# Fitting a minibinder to a non-heme chloroperoxidase

A lone tyrosine stands out in the binding site of this target, a non-heme chloroperoxidase from Flavobacteriaceae. On a largely hydrophobic surface, it offers both a ring to lean on and a hydroxyl for hydrogen bonding.

Target sequence, possibly one domain of the enzyme: MIILAVPPDDLFKGMENGIKNDRAGFLKGFGSGFVNYEENKERISQAQLDYNFQIALDASPKGTLDCINAFGRTDLRDALKKIDVPTLFIHGDTDNIVPIEPSSKQGHSIVKDSKLEIIKDAPHGLYVTHKDEVNKILLDFIK

Starting minibinder, 77 residues long: GLTFEDAKKAFKDFEKEYIDDEDESPRQQELKNLFEIFEIAFEQIEKIPDKEKRDAAAEVVFADFMMEMFFMMLSSS

In silico complex, binder last:
Amino acid sequence: MIILAVPPDDLFKGMENGIKNDRAGFLKGFGSGFVNYEENKERISQAQLDYNFQIALDASPKGTLDCINAFGRTDLRDALKKIDVPTLFIHGDTDNIVPIEPSSKQGHSIVKDSKLEIIKDAPHGLYVTHKDEVNKILLDFIK
Amino acid sequence: GLTFEDAKKAFKDFEKEYIDDEDESPRQQELKNLFEIFEIAFEQIEKIPDKEKRDAAAEVVFADFMMEMFFMMLSSS
């Protein structure tokens, strides 16, 4: 079983406040942080980042806030405790969207038969920026 | 609570809505990468014989998937 993130309890409250305060500024910062653009310019073009930012701006602000409220109320620790199958957590060590400690490290400590694979210099959007590294880890896990 | 069957159906409905096999754009490739990861995850969960454990695994994986879809909409829909 493969897990990219376990939502930390208060992550979504910070996002809600950011959107309410300055939606355009938040979305621009989020898009850049999702891929760690400044550290990954050779993996992600500025044109792609700008295009993705325009798409995010066109999304419904109310719909965005409604999704945040739905996610921010879920505590998954009890469900994690019931998992006793081989489990893989994958996390980037420079993930500035979902911190590794309250997410993959906490999940790894709860799920008895689990591996935590940390990809060096990878952001949260690691399946975009570090696809080959992710695919190798996935293939090795499912063998 | 969320069952494996409900989570899998919802995941497949998202796949039908967002994945276009003929679209080769960078955005579609990003979506395909994400959906491929979770397709593997749901295939592994389906093999769990105990319903309570299967449903618990599905709850975690589907919450992860929904969060990743939300982030994708915020960053690179």

The binder met the target mainly through its second and third helices. Each candidate carried one edit and was compared with the parent, the best design up to that point. All structures and outcomes here are computer predictions of the interface, and none was measured in a lab.

## Candidate 1: E52Q

Glu52, in the binder's third helix, formed a salt bridge with the target's Lys82. The calculation was indifferent to a neutral glutamine there, and the parent stayed. Gln52 had no lasting contact with the target, which suggests that the salt bridge had contributed little.

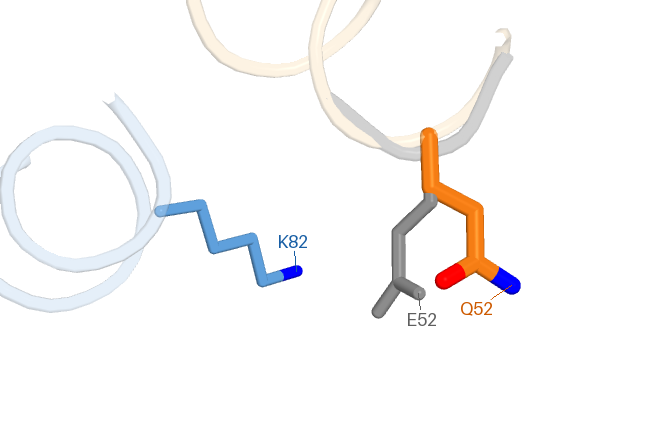
E52Q beside target Lys82, with the old side chain in gray, the new one in orange and the target's residues in blue. These views use one predicted model apiece and draw its polar contacts as dashes; the description keeps to bonds found in a majority of the models.

## Candidate 2: I40L

In the second helix, the binder's Ile40 rested against the target's Ile2. Leucine fared about the same and was not kept. It held that contact and reached target Ile142, while binder Leu74 lost target Leu27. Either of these similarly sized hydrophobic side chains seemed adequate.

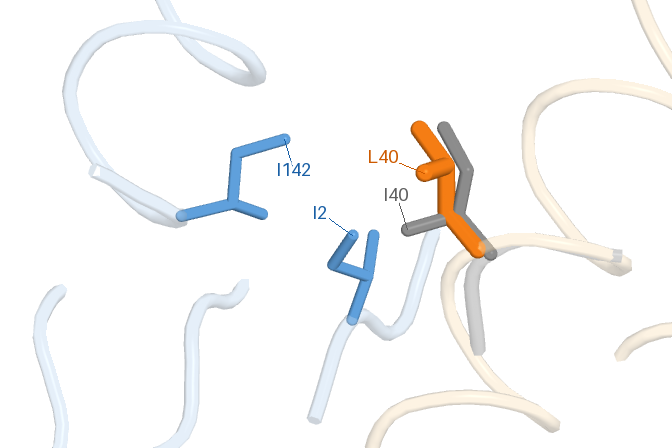
I40L with the target's Ile2 and Ile142.

## Candidate 3: E30N

The binder's Glu30, also in the second helix, lay against target Val128. Asparagine was favored by the calculation, and this candidate became the parent.

Asn30 still touched Val128, and a neutral amide may sit more comfortably than a charge beside a hydrophobic residue. The binder's tail may also have helped: Ser76 gained contact with target Ile55 and a hydrogen bond to the backbone of target Ala56, and Ser77 met target Phe34.

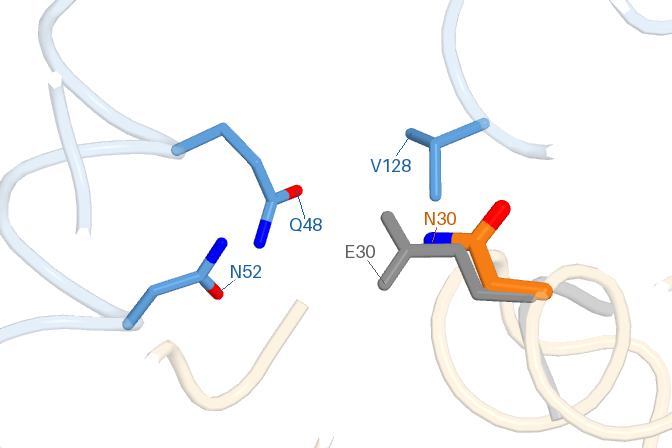
E30N with the target's Gln48, Asn52 and Val128.

## Candidate 4: F71W

The binder's Phe71, in the third helix, nestled among target Phe12, Met15, Phe30, Phe34, Ile97, Val98 and His124. The calculation strongly disfavored enlarging it to tryptophan. Trp71 lost Phe12, Phe34 and Val98, so the bigger ring probably could not settle into this hydrophobic pocket.

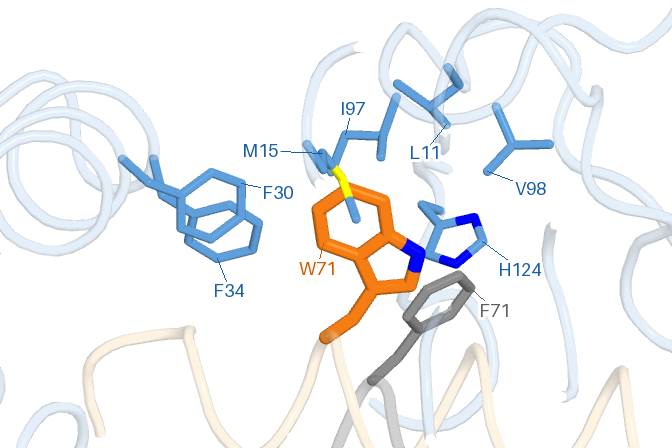
F71W among target residues including Met15, Phe30, Phe34 and His124.

## Candidate 5: A57L

Ala57 of the binder's third helix tucked its methyl group against target Met1 and Ile83. Leucine was disfavored by a wide margin. It added target Val85, but binder Ile48 lost that same residue and binder Val60 lost target Leu80. The extra bulk likely pushed its neighbors off the surface.

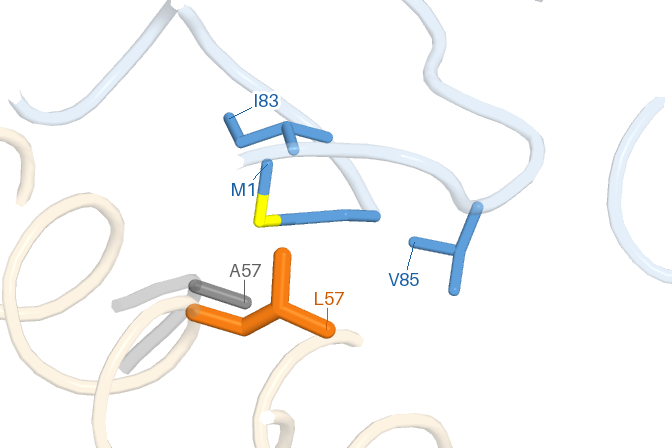
A57L with the target's Met1, Ile83 and Val85.

## Candidate 6: E68L

From the third helix, binder Glu68 touched target Leu4 and hydrogen-bonded to target His124 and Tyr127. Swapping it for leucine was heavily disfavored by the calculation.

Leu68 touched the same residues and made a backbone hydrogen bond to Tyr127, but its side chain could form none. Hydrophobic contact was apparently a poor substitute for the carboxylate's polar interactions.

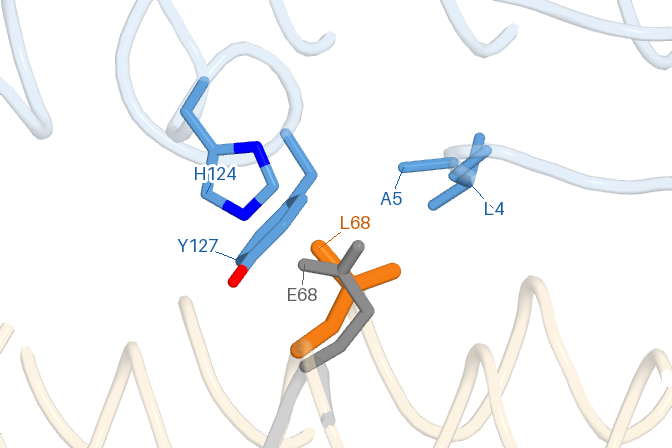
E68L with the target's Leu4, Ala5, His124 and Tyr127.

## Candidate 7: V60W

The binder's Val60, in the third helix, sat against target Ile3, Ala79, Leu80 and Ile83. Tryptophan came out level with the parent and was not adopted. The ring added target Met1, Val6 and Leu76, while binder Gln44 and Ile45 lost their hold on Met1. There seemed to be room for bulk, with gains and losses roughly cancelling.

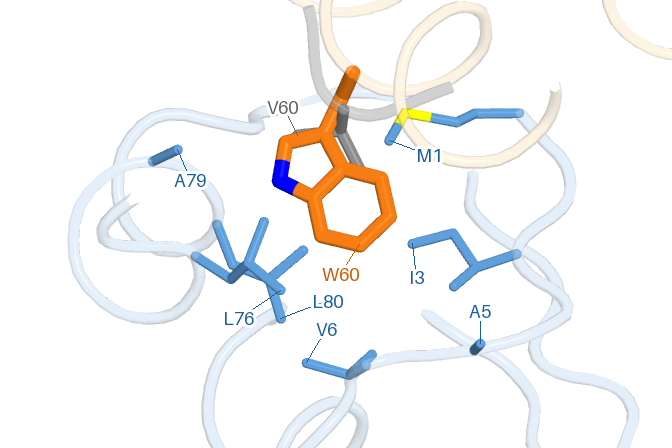
V60W among target residues including Met1, Ile3, Leu76 and Leu80.

## Candidate 8: F70Y

Phe70, in the binder's third helix, lay on a target helix at Thr64, Cys67, Ile68 and the target's own Phe71. Tyrosine was neither favored nor disfavored, so the parent stood. Tyr70 kept those partners and added target Phe12 and Met15. The ring common to both side chains probably mattered more than the hydroxyl.

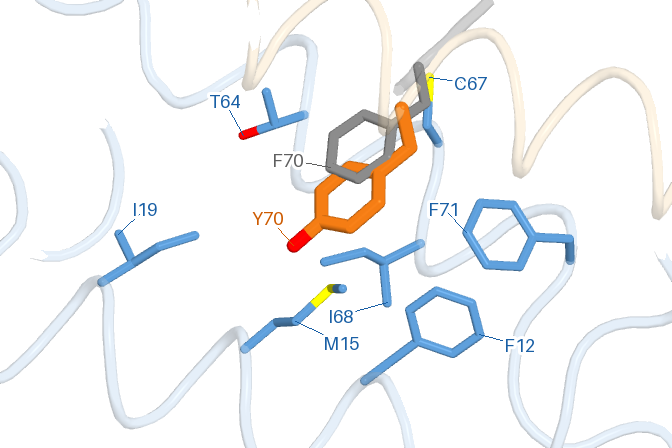
F70Y with target residues including Phe12, Met15, Cys67 and Phe71.

## Candidate 9: A56N

Early in the third helix, binder Ala56 touched target Ala79 and Lys82. The calculation favored asparagine, and A56N joined E30N in the parent.

Asn56 only grazed target Lys82 and Ile83, so its own contacts did not explain the gain. A small resettling of the second helix might: binder Ile37, Ile40 and Ala41 picked up target Val134, Leu138 and Ile2, respectively, although some contacts with target Met1 disappeared.

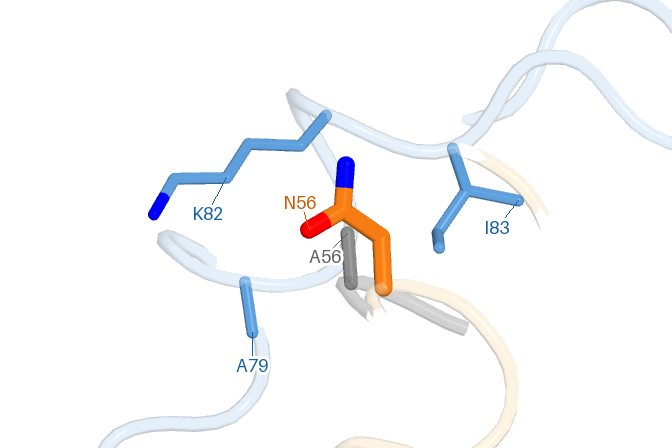
A56N with the target's Ala79, Lys82 and Ile83.

## Candidate 10: S75E

Ser75, at the end of the binder's third helix, lay against target Phe30 and Phe34. Glutamate in its place was disfavored. Glu75 kept only Phe34, and its binder neighbors Leu74 and Ser76 lost target Leu27 and Ile55. A longer, charged side chain probably suited this aromatic patch poorly.

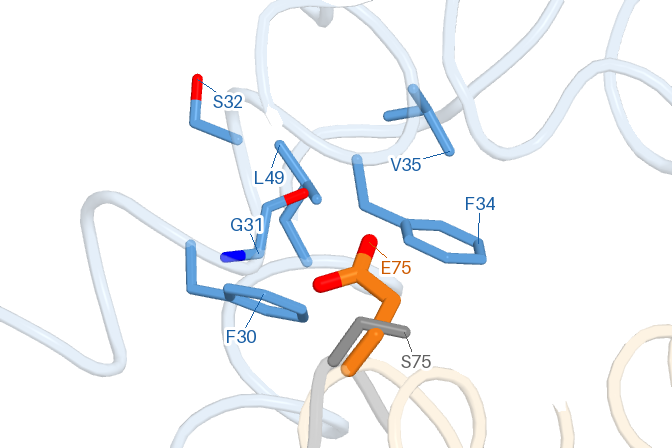
S75E near target residues including Phe30, Phe34 and Val35.

## Candidate 11: R27F

The binder's Arg27, early in the second helix, leaned on target Ile55. The calculation disfavored a phenylalanine here. Phe27 found no stable partner, and binder Ser76 also lost Ile55. Arginine's flexible chain may have reached a surface that the rigid ring could not.

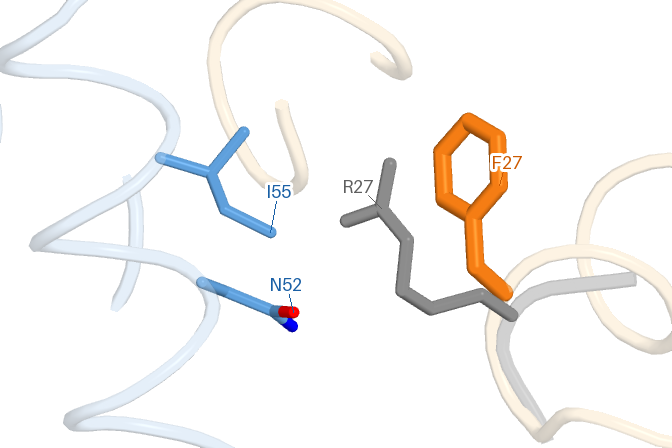
R27F with the target's Asn52 and Ile55.

## Candidate 12: S75H

This edit put histidine in place of binder Ser75, next to target Phe30 and Phe34. It was disfavored by the calculation. His75 touched target Gly31, Phe34 and Val35 but left Phe30, and binder Ser76 lost target Ile55 and its hydrogen bond to target Ala56. As with glutamate, added size seemed to disturb the tail.

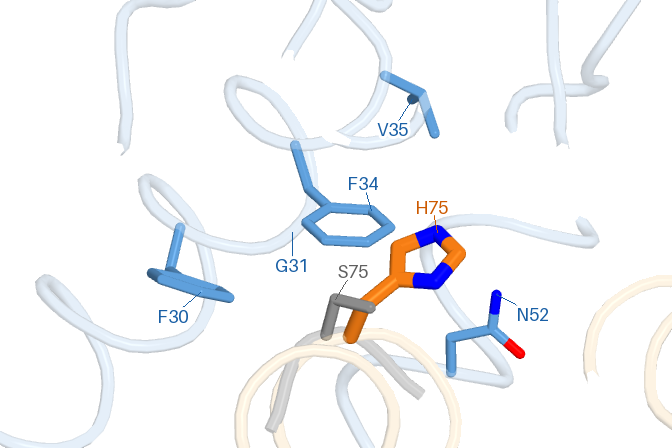
S75H with target residues including Phe30, Gly31, Phe34 and Val35.

## Candidate 13: D64E

Midway along the third helix, binder Asp64 touched target Ile3 and Leu4 and hydrogen-bonded to the backbone of Leu4 and Ala5. Lengthening it to glutamate made little difference, and aspartate stayed. Glu64 lay against target Ile3, Ala5 and Leu76 and preserved the backbone bonds, which were probably what this position chiefly supplied.

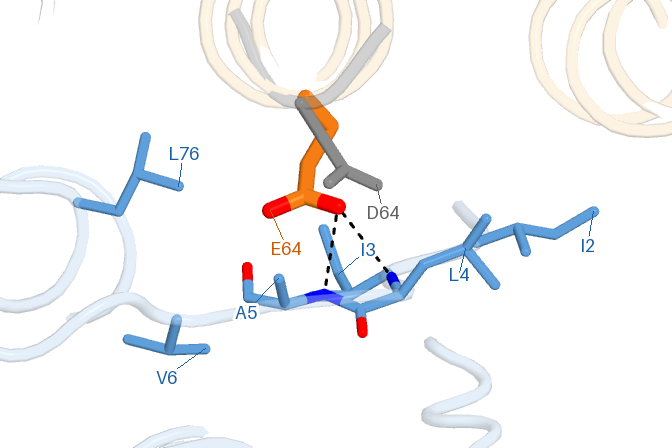
D64E with target residues including Ile3, Leu4, Ala5 and Leu76.

## Candidate 14: F71I

In the current parent, binder Phe71 contacted target Phe12, Met15, Phe30 and Val98. The calculation disfavored isoleucine. Ile71 kept Met15 and Phe30 and reached target Phe34, Ile97 and His124, but like tryptophan it lost Phe12 and Val98. The pocket appeared to select for phenylalanine's shape as well as its hydrophobicity.

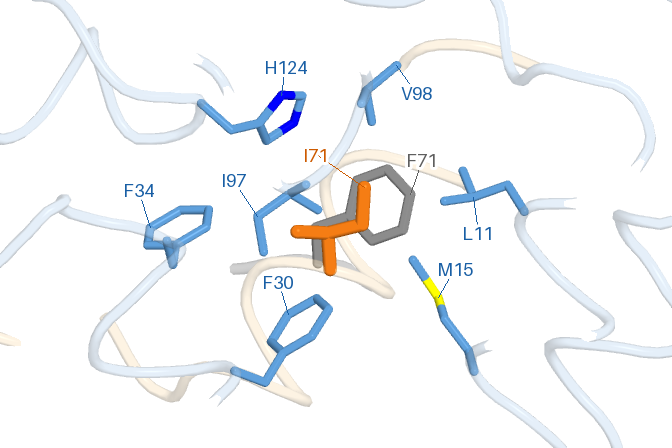
F71I among target residues including Met15, Phe30, Ile97 and Val98.

## Candidate 15: S77K

Ser77, at the tip of the binder's tail, touched target Phe34. With lysine there, the design was disfavored. Lys77 moved to target Ile55, and binder Phe70 lost target Met15 and Thr64. That loosening may have outweighed a new salt bridge between binder Glu36 and target Lys131.

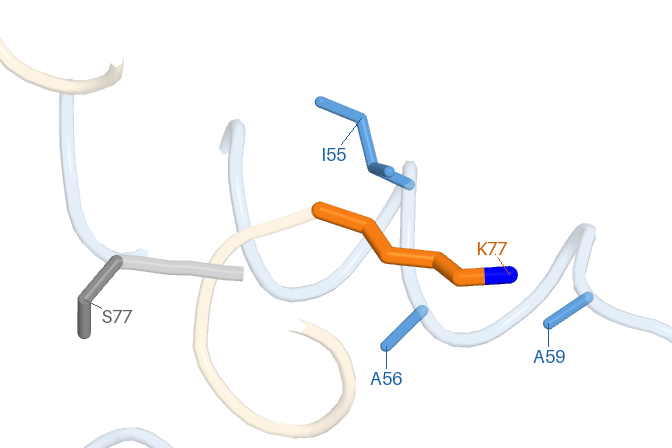
S77K with the target's Ile55, Ala56 and Ala59, the old binder superimposed on the new pose.

## Candidate 16: M67F

The binder's Met67, in the third helix, lay among target Pro7, Phe12, Phe71, Thr74 and Leu76. Phenylalanine left the result essentially unchanged and was not carried forward. Phe67 had the same partners, suggesting that this patch accepted either a flexible or an aromatic hydrophobic group.

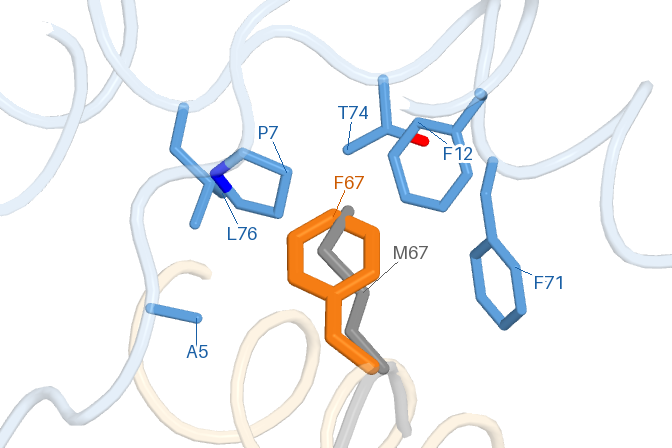
M67F among target residues including Pro7, Phe12, Phe71 and Leu76.

## Candidate 17: S75K

Here lysine replaced binder Ser75 beside target Phe30 and Phe34. The calculation disfavored the edit. Lys75 retained only Phe34, and binder Ser76 slipped off target Ile55. Glutamate, histidine and lysine had all lost Phe30, pointing to size more than to a particular charge as the likely problem.

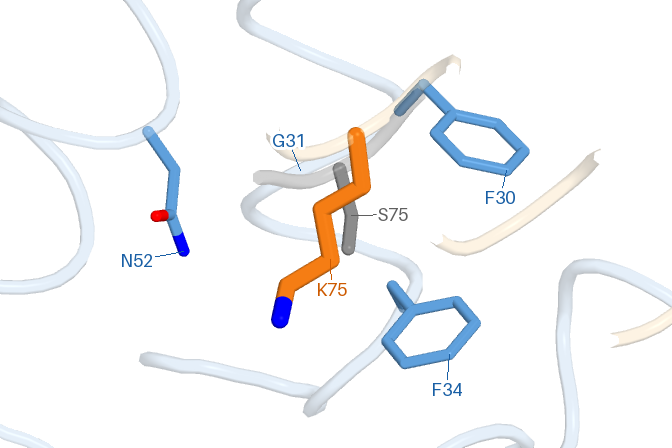
S75K with the target's Phe30, Gly31, Phe34 and Asn52.

## Candidate 18: F70Y

This edit recurred on the parent carrying A56N, where binder Phe70 touched target Met15, Thr64, Cys67, Ile68 and Phe71. Once more the calculation had no clear preference, and phenylalanine remained. Tyr70 gained target Phe12 and gave up Cys67, apparently an even trade.

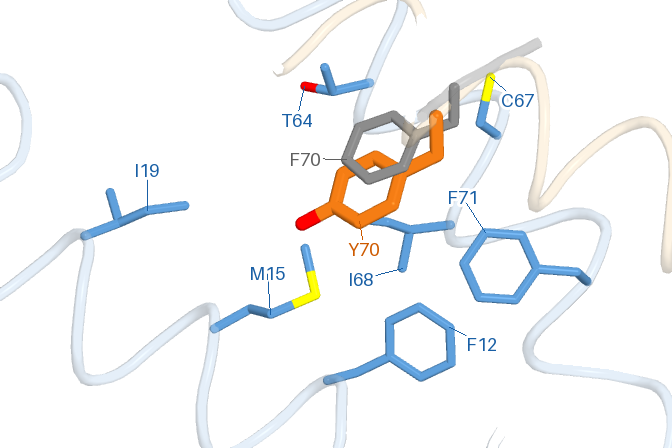
F70Y with target residues including Phe12, Thr64, Cys67 and Ile68.

## Candidate 19: M72N

Met72, in the binder's third helix, rested against target Tyr127. Asparagine was favored by the calculation and was kept. Asn72 formed a hydrogen bond to Tyr127, while binder Ile37 lost contact with that residue. A short polar partner likely suited the tyrosine better here than methionine's nonpolar chain.

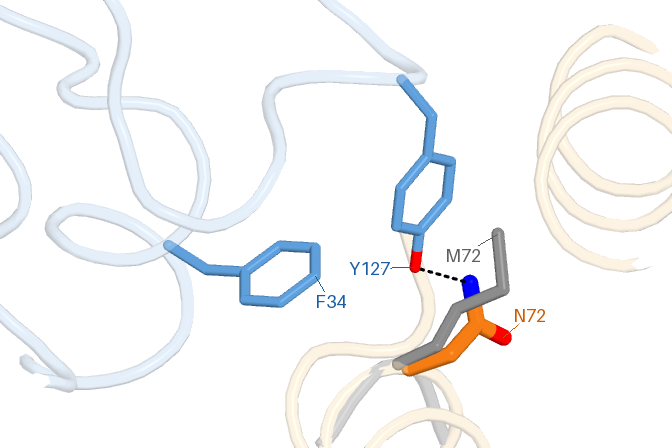
M72N with the target's Phe34 and Tyr127.

## The resulting design

Candidate 19, carrying E30N, A56N and M72N, was the best overall. The calculation strongly favored it over the starting design and predicted its interface with confidence.

Final sequence: GLTFEDAKKAFKDFEKEYIDDEDESPRQQNLKNLFEIFEIAFEQIEKIPDKEKRDNAAEVVFADFMMEMFFNMLSSS

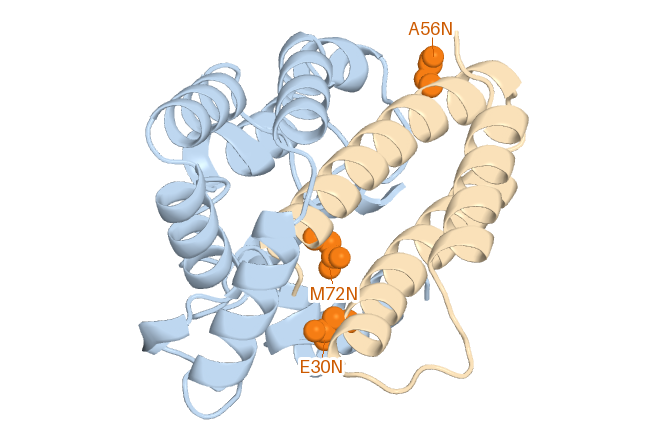
The final complex, with the target in pale blue, the binder in pale orange and the side chains that differ from the start as orange spheres.

## What this target wants from a binder

The predictions favored a hydrophobic third helix with well-placed polar groups, supported by Ile37 and Ile40 of the binder's second helix. Binder position 71 did best with phenylalanine, facing target Phe12, Met15, Phe30 and Val98. Other binder positions were more forgiving, accepting leucine at 40, tryptophan at 60, phenylalanine at 67 and tyrosine at 70 without clear gain.

For polar contacts, the predictions favored binder Glu68 beside target His124 and binder Asn72 beside target Tyr127. Either acidic side chain served at binder position 64, against the target's Leu4 and Ala5 backbone. Asparagine was also favored at binder positions 30 and 56, possibly through contacts gained elsewhere.

The binder edits to avoid most, according to the predictions, were tryptophan at 71, leucine's bulk at 57 and a hydrophobic replacement for Glu68. Smaller penalties came with isoleucine at 71, phenylalanine in place of Arg27, and larger side chains in place of the serines at 75 and 77.